User: How does a binder hold a patch that mixes positive charges, small hydroxyl groups and an exposed aromatic ring? My target is an AlpA family phage regulatory protein from Pseudomonadota, and my design is an 85-residue minibinder.

Target: MNQLQTTATQQPDEKLLRVKDVLERLPMSRSSWFNGVKDGRYPRGVKLGPKTVCWRASDINALIRSL

Starting binder: SRARVAAIMNTPEVKAFLKFLSGNFDKILDPNATEEENYAILVKLAKKALVENGLISASDPDFDAAADALAERGLELYEAWLDNQ

Folding the sequences together gives this model.
Amino acid sequence: MNQLQTTATQQPDEKLLRVKDVLERLPMSRSSWFNGVKDGRYPRGVKLGPKTVCWRASDINALIRSL
Amino acid sequence: SRARVAAIMNTPEVKAFLKFLSGNFDKILDPNATEEENYAILVKLAKKALVENGLISASDPDFDAAADALAERGLELYEAWLDNQ
Repeated sequence: MNQLQTTATQQPDEKLLRVKDVLERLPMSRSSWFNGVKDGRYPRGVKLGPKTVCWRASDINALIRSL
Repeated sequence: SRARVAAIMNTPEVKAFLKFLSGNFDKILDPNATEEENYAILVKLAKKALVENGLISASDPDFDAAADALAERGLELYEAWLDNQ
């Protein structure tokens, strides 16, 4: 039942979200989001480059479900 | 309150601060820093500007909301400035 181990379903179409996209889904201030990431309460992002951090939509959805 | 924060954002002092940011983005923010790092700089500058111009006290319950509103507007301007480089 692990989706990652079936050959028919390897990689879902994972959307990467910028902070703006995260905040559309999780209505809080940008300061509150960054503080939560820094404190380990929210997922750390994926670095796409030295200055670009994004979040996997699946991680954000899992966070929303846990709240 | 939203109405009070909106009133602060329409003051000449805020307009002057945003004009100062727009003229100095290359000195104030770092295009090699993360969005988080640059936003933290904007929040710090916004808080300083709000207090120094007497727009709102640091102890006011609306202070953090006003600082975030002002920093968000600064970030919008920065992103537009980057797009035009």

Expert: It has to replace the water around the polar groups while covering the nonpolar ones. Here, binder helices 3 and 4 meet target R30, S31 and F34, and the backbone of binder loop residue P31 hydrogen-bonds to target K51. Every structure and change in binding described here is computed, not measured. The baseline is the best design so far.

User: Should I prioritize E36→D + D68→T when choosing binders to make?

Expert: Binder E36, in helix 3, rests against target F34, and D68, in helix 4, hydrogen-bonds to target S31. Deprioritize the pair, since predicted binding falls. No reliable binding arrangement emerges. Either contact may suffer, but this step cannot separate the mutations.

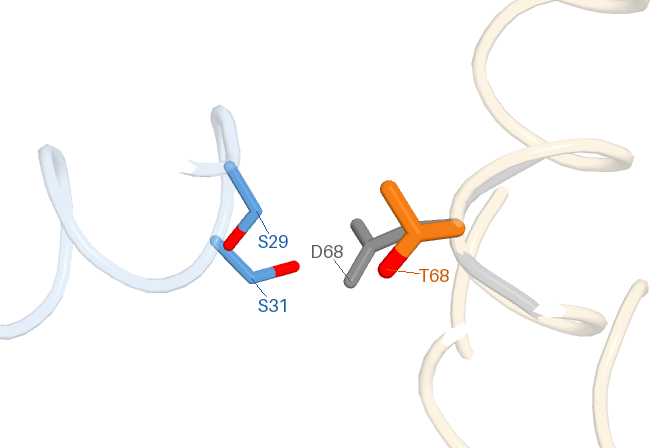
D68→T near target S29 and S31, overlaid on the baseline pose, with the old side chain gray, the new one orange and target residues blue. In every panel, a dashed line is a polar contact in that particular model; a bond that most other predictions lack is treated as absent in the text.

User: What happens to binding with I41→V?

Expert: I41, in helix 3, has no stable contact with the target. Predicted binding stays about level, and the baseline keeps isoleucine. Valine makes no steady contact either, probably explaining why losing a methyl group matters little.

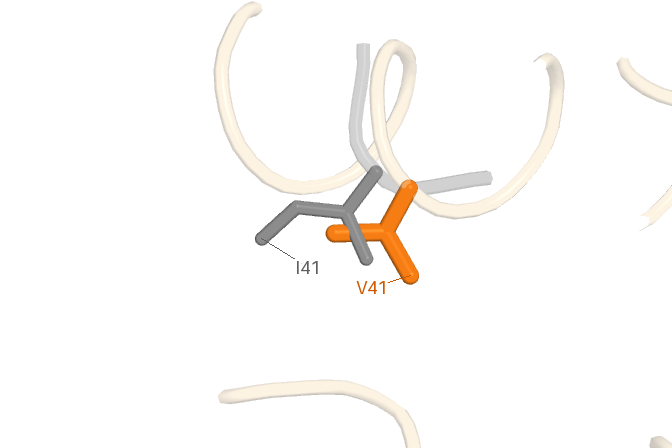
I41→V, with no target residue close enough to draw.

User: Rank T34→Q against the baseline.

Expert: Loop residue T34 grazes target P50 and K51. The baseline is predicted to bind more strongly. The variant's placement is uncertain; perhaps threonine helps shape the turn into helix 3 in a way glutamine cannot.

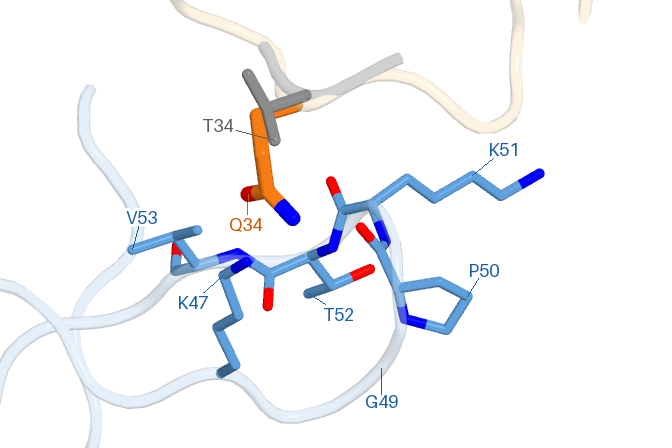
T34→Q overlaid on the baseline pose, near target P50, K51 and V53.

User: Would E35→V strengthen the grip?

Expert: E35, in helix 3, lightly brushes target R18, V19, F34 and K51. No, the modelled grip weakens, with no dependable pose. Valine may forfeit a useful attraction to the nearby positive charges.

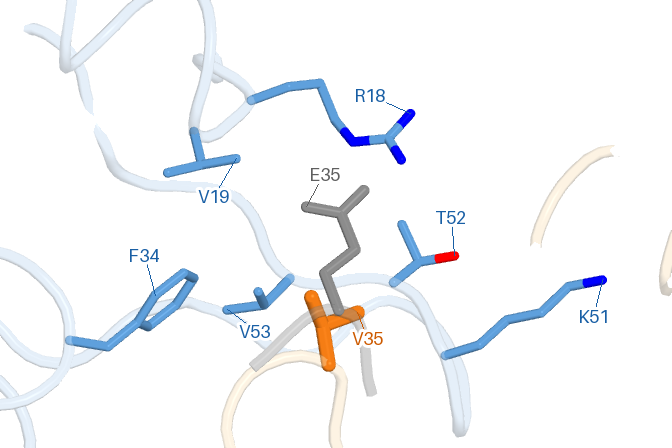
E35→V among target R18, V19, F34 and K51.

User: Would E72→Y bind any differently from the baseline?

Expert: E72, in helix 4, lies against target R30 and forms a salt bridge with it. Yes, the variant is expected to bind more weakly. Its position is unresolved, but a neutral ring plausibly cannot replace the charge pairing.

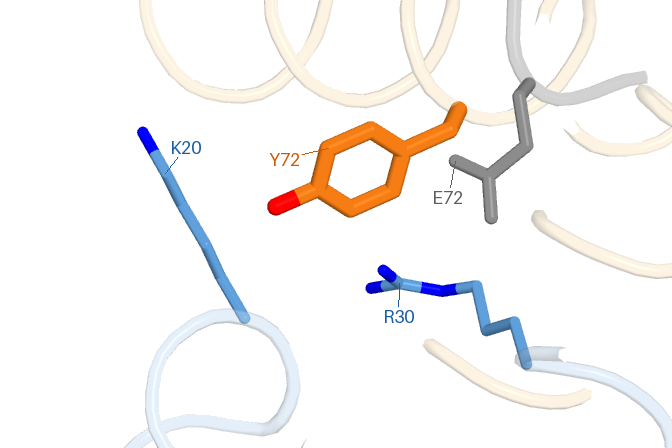
E72→Y with target K20 and R30.

User: Describe the change in predicted affinity from E35→N + E72→D.

Expert: Binder E35 skims the patch around target R18, while E72 pairs with target R30. Predicted affinity falls, and no convincing complex forms. One mutation removes a charge and the other shortens an acid's reach, so either could be responsible.

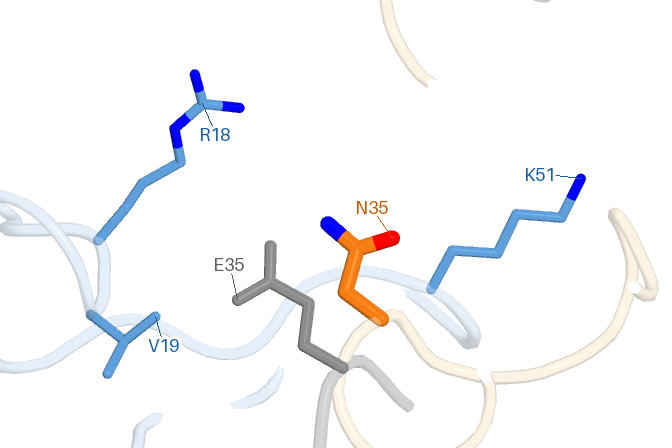
E35→N with target R18, V19 and K51.

User: Should E36→G be a priority?

Expert: E36 leans on the ring of target F34. No, computed binding drops, leaving no trustworthy pose. Glycine removes the packing side chain and tends to loosen helices, and both effects may contribute.

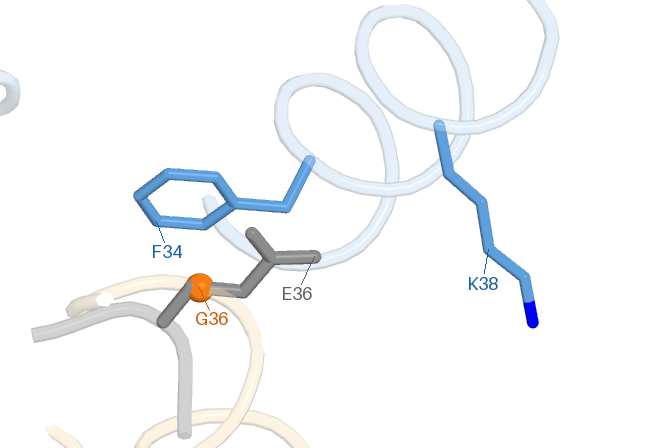
E36→G beside target F34 and K38.

User: What happens in the D68→A variant?

Expert: D68 accepts a hydrogen bond from target S31. Predicted binding goes down, and the docking is uncertain. Alanine suits a helix but its side chain cannot hydrogen-bond, which suggests that the polar contact matters.

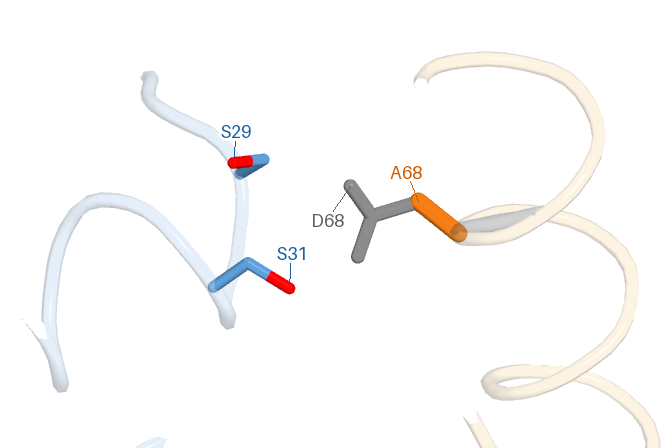
D68→A superimposed on the baseline pose, near target S29 and S31.

User: Which is predicted to bind more strongly, Y39→R + V43→I or the baseline?

Expert: In helix 3, Y39 nestles against target R30, S31 and F34, while V43 just reaches S31. The baseline comes out stronger in the prediction, and the variant has no clear placement. Arginine might repel target R30, though the bulkier isoleucine could share the blame.

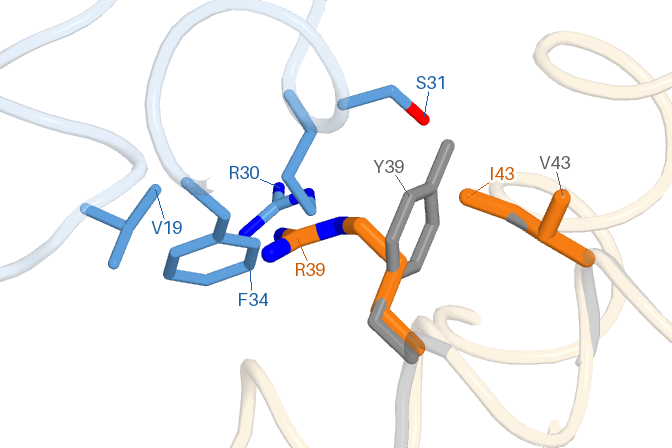
Y39→R + V43→I overlaid on the baseline pose, with target V19, R30, S31 and F34.

User: Would Y39→F tighten the hold?

Expert: This removes only the hydroxyl from the tyrosine lying against target R30, S31 and F34. No, the predicted hold loosens. There is no reliable pose to inspect, but the loss suggests that this spot favors a polar group on the ring.

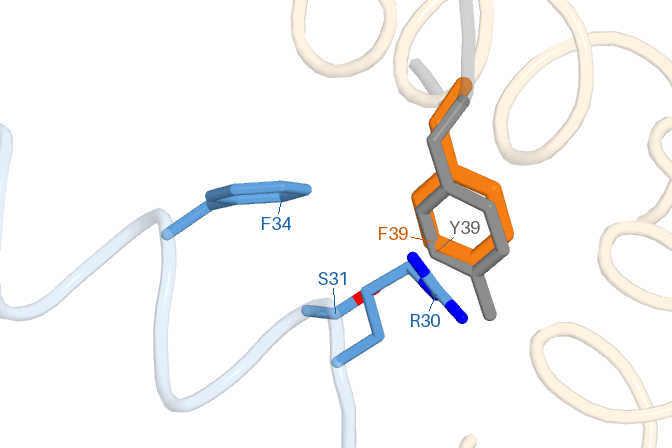
Y39→F with target R30, S31 and F34.

User: Would E35→R make any difference to binding?

Expert: This reverses a charge in glancing contact with target R18, V19, F34 and K51. Yes, modelled binding is weaker, without a well-defined complex. Repulsion is plausible, and together with the valine result it points to a preference for an acid here.

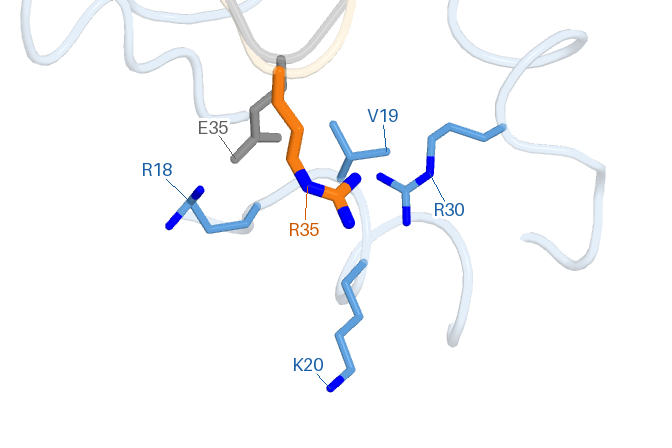
E35→R placed on the baseline pose, near target R18, V19, K20 and R30.

User: How does predicted affinity respond to L75→S?

Expert: L75, in helix 4, presses against target R30. Predicted affinity declines, and the binder's placement becomes doubtful. Serine is probably too small and polar to cover the arginine's hydrocarbon stem.

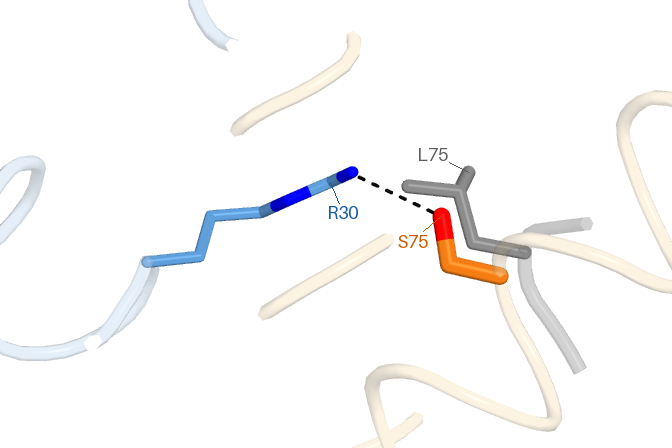
L75→S beside target R30.

User: Should I prioritize Y39→W + E72→D?

Expert: Y39 contacts target R30, S31 and F34, and E72 both lies along R30 and pairs with its charge. Yes, predicted binding rises sharply, and this becomes the baseline.

W39 packs against target R30 and F34 and hydrogen-bonds to S31. D72 keeps the salt bridge but loses the packing, and binder D68 gains a hydrogen bond to the backbone of target S31. Tryptophan offers a broad ring with an NH donor, which may suit this mixed surface, although this step alone cannot divide the credit.

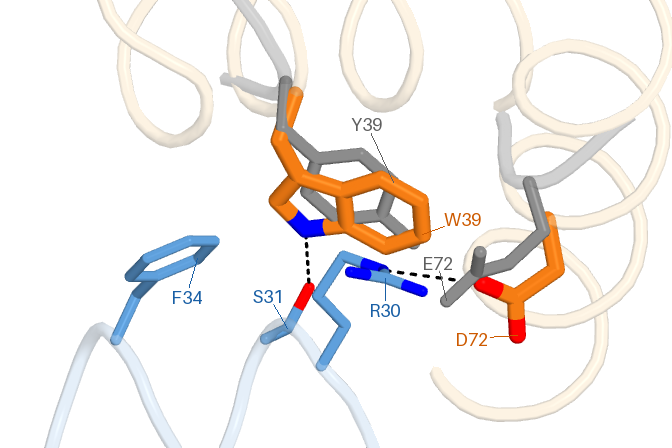
Y39→W + E72→D with target R30, S31 and F34.

User: What happens to binding with L82→E?

Expert: L82, in helix 4, makes no lasting target contact. Predicted binding goes up, and the mutation is carried forward. E82 has no steady partner on the target either, so contacts do not explain the gain. Longer-range attraction to the basic site is one possibility.

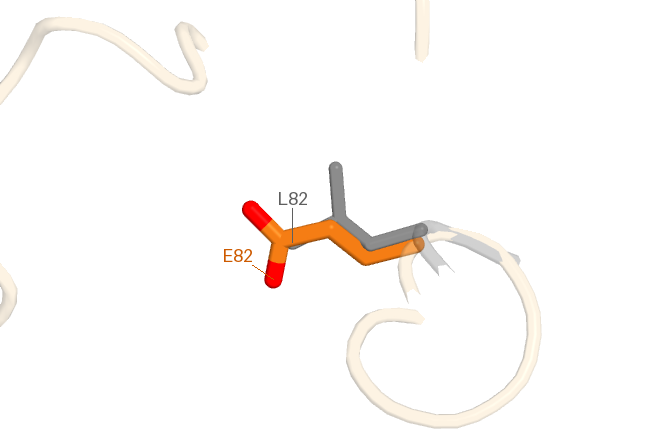
L82→E, with no target residue near enough to show.

User: How does E36→Y rank against this baseline?

Expert: E36 still sits against target F34. The baseline is predicted to bind far more strongly, and the variant finds no credible pose. Since glycine also loses, the position may need glutamate's particular size or charge, and a neighboring ring is not reason enough to add another.

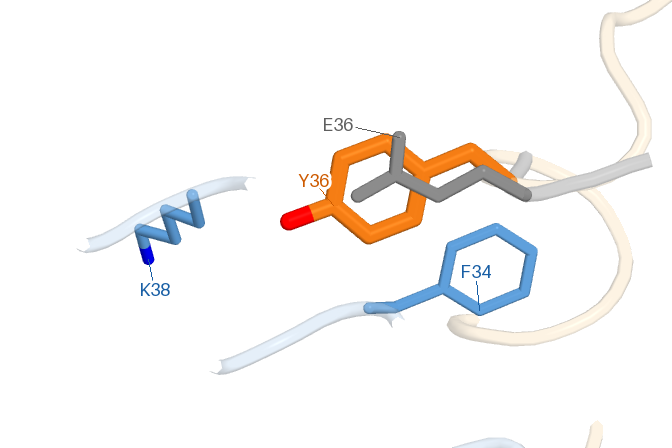
E36→Y near target F34 and K38.

User: Would D72→E strengthen the grip?

Expert: D72 forms a salt bridge with target R30. Yes, the computed grip strengthens, so the original glutamate returns to the baseline. It makes the same salt bridge, so the contacts show no clear cause, though extra reach may ease the geometry. This suggests that W39 drives the earlier paired gain.

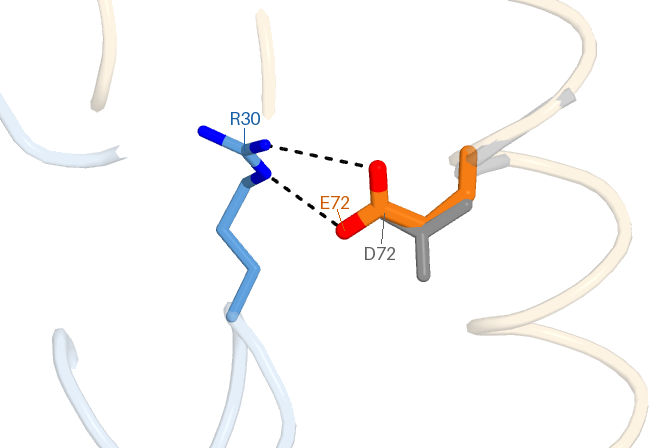
D72→E beside target R30.

User: Would N32→Y + A33→N bind any differently?

Expert: Both loop residues only brush target K51. Yes, the variant is predicted to bind far more weakly, and it is set aside. Both replacements still graze K51, leaving the loss unexplained by contacts. Either might distort the loop that positions binder P31.

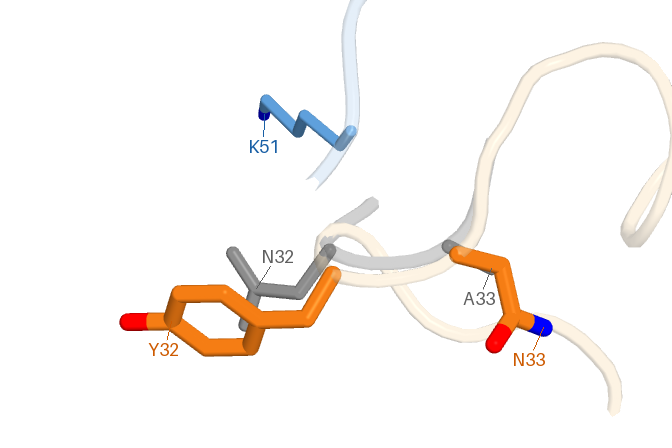
N32→Y + A33→N near target K51.

User: Describe what E35→D does to predicted affinity.

Expert: In the current baseline, E35 forms a salt bridge with target R18. Predicted affinity falls, so glutamate stays. D35 keeps that bridge and adds packing against target V19, while binder E79 gains a salt bridge with target K20. These added contacts do not account for a loss; perhaps the shorter acid forces a less comfortable fit.

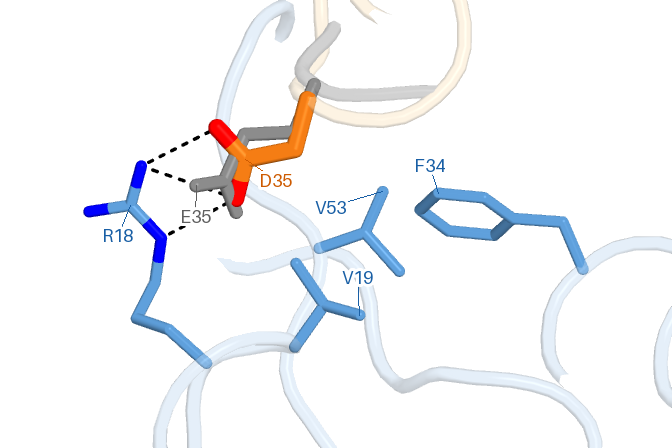
E35→D with target R18, V19, F34 and V53.

User: Which design is best overall?

Expert: The starting binder with Y39→W + L82→E. It is predicted to bind far better than the start, with a confidently modelled interface.

Final binder: SRARVAAIMNTPEVKAFLKFLSGNFDKILDPNATEEENWAILVKLAKKALVENGLISASDPDFDAAADALAERGLELYEAWEDNQ

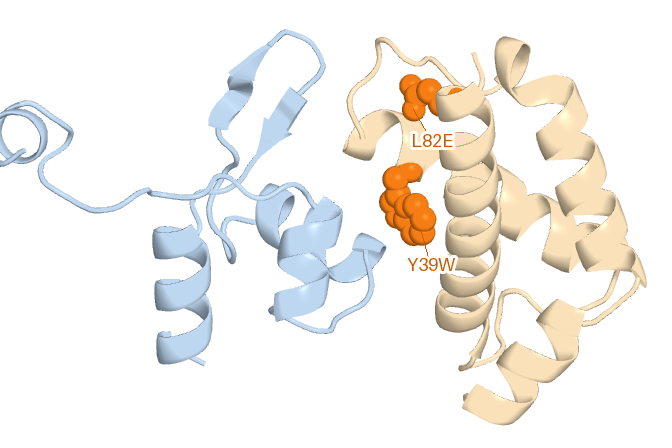
The final complex, with the target pale blue, the binder pale orange and the changed side chains, W39 and E82, as orange spheres.

User: What does this target want from a binder?

Expert: The predictions favor a large aromatic side chain that can donate a hydrogen bond at binder position 39, where tryptophan covers target R30 and F34 and bonds to S31. Around it they favor specific acids: E35 for target R18, E72 for target R30, and D68 for the side chain and backbone of target S31. At both salt bridges, glutamate does better than aspartate.

Packing comes from binder E36 against target F34 and L75 against target R30, while the binder loop holds target K51 through T34 and the P31 backbone. Away from the contacts, glutamate is favored over leucine at position 82.

The predictions argue against removing or reversing the interface's negative charges, putting phenylalanine at 39, using glycine or tyrosine at 36, or shrinking 75 to serine. They also advise caution in the loop from 32 to 34, where even residues with faint contacts can be costly to replace.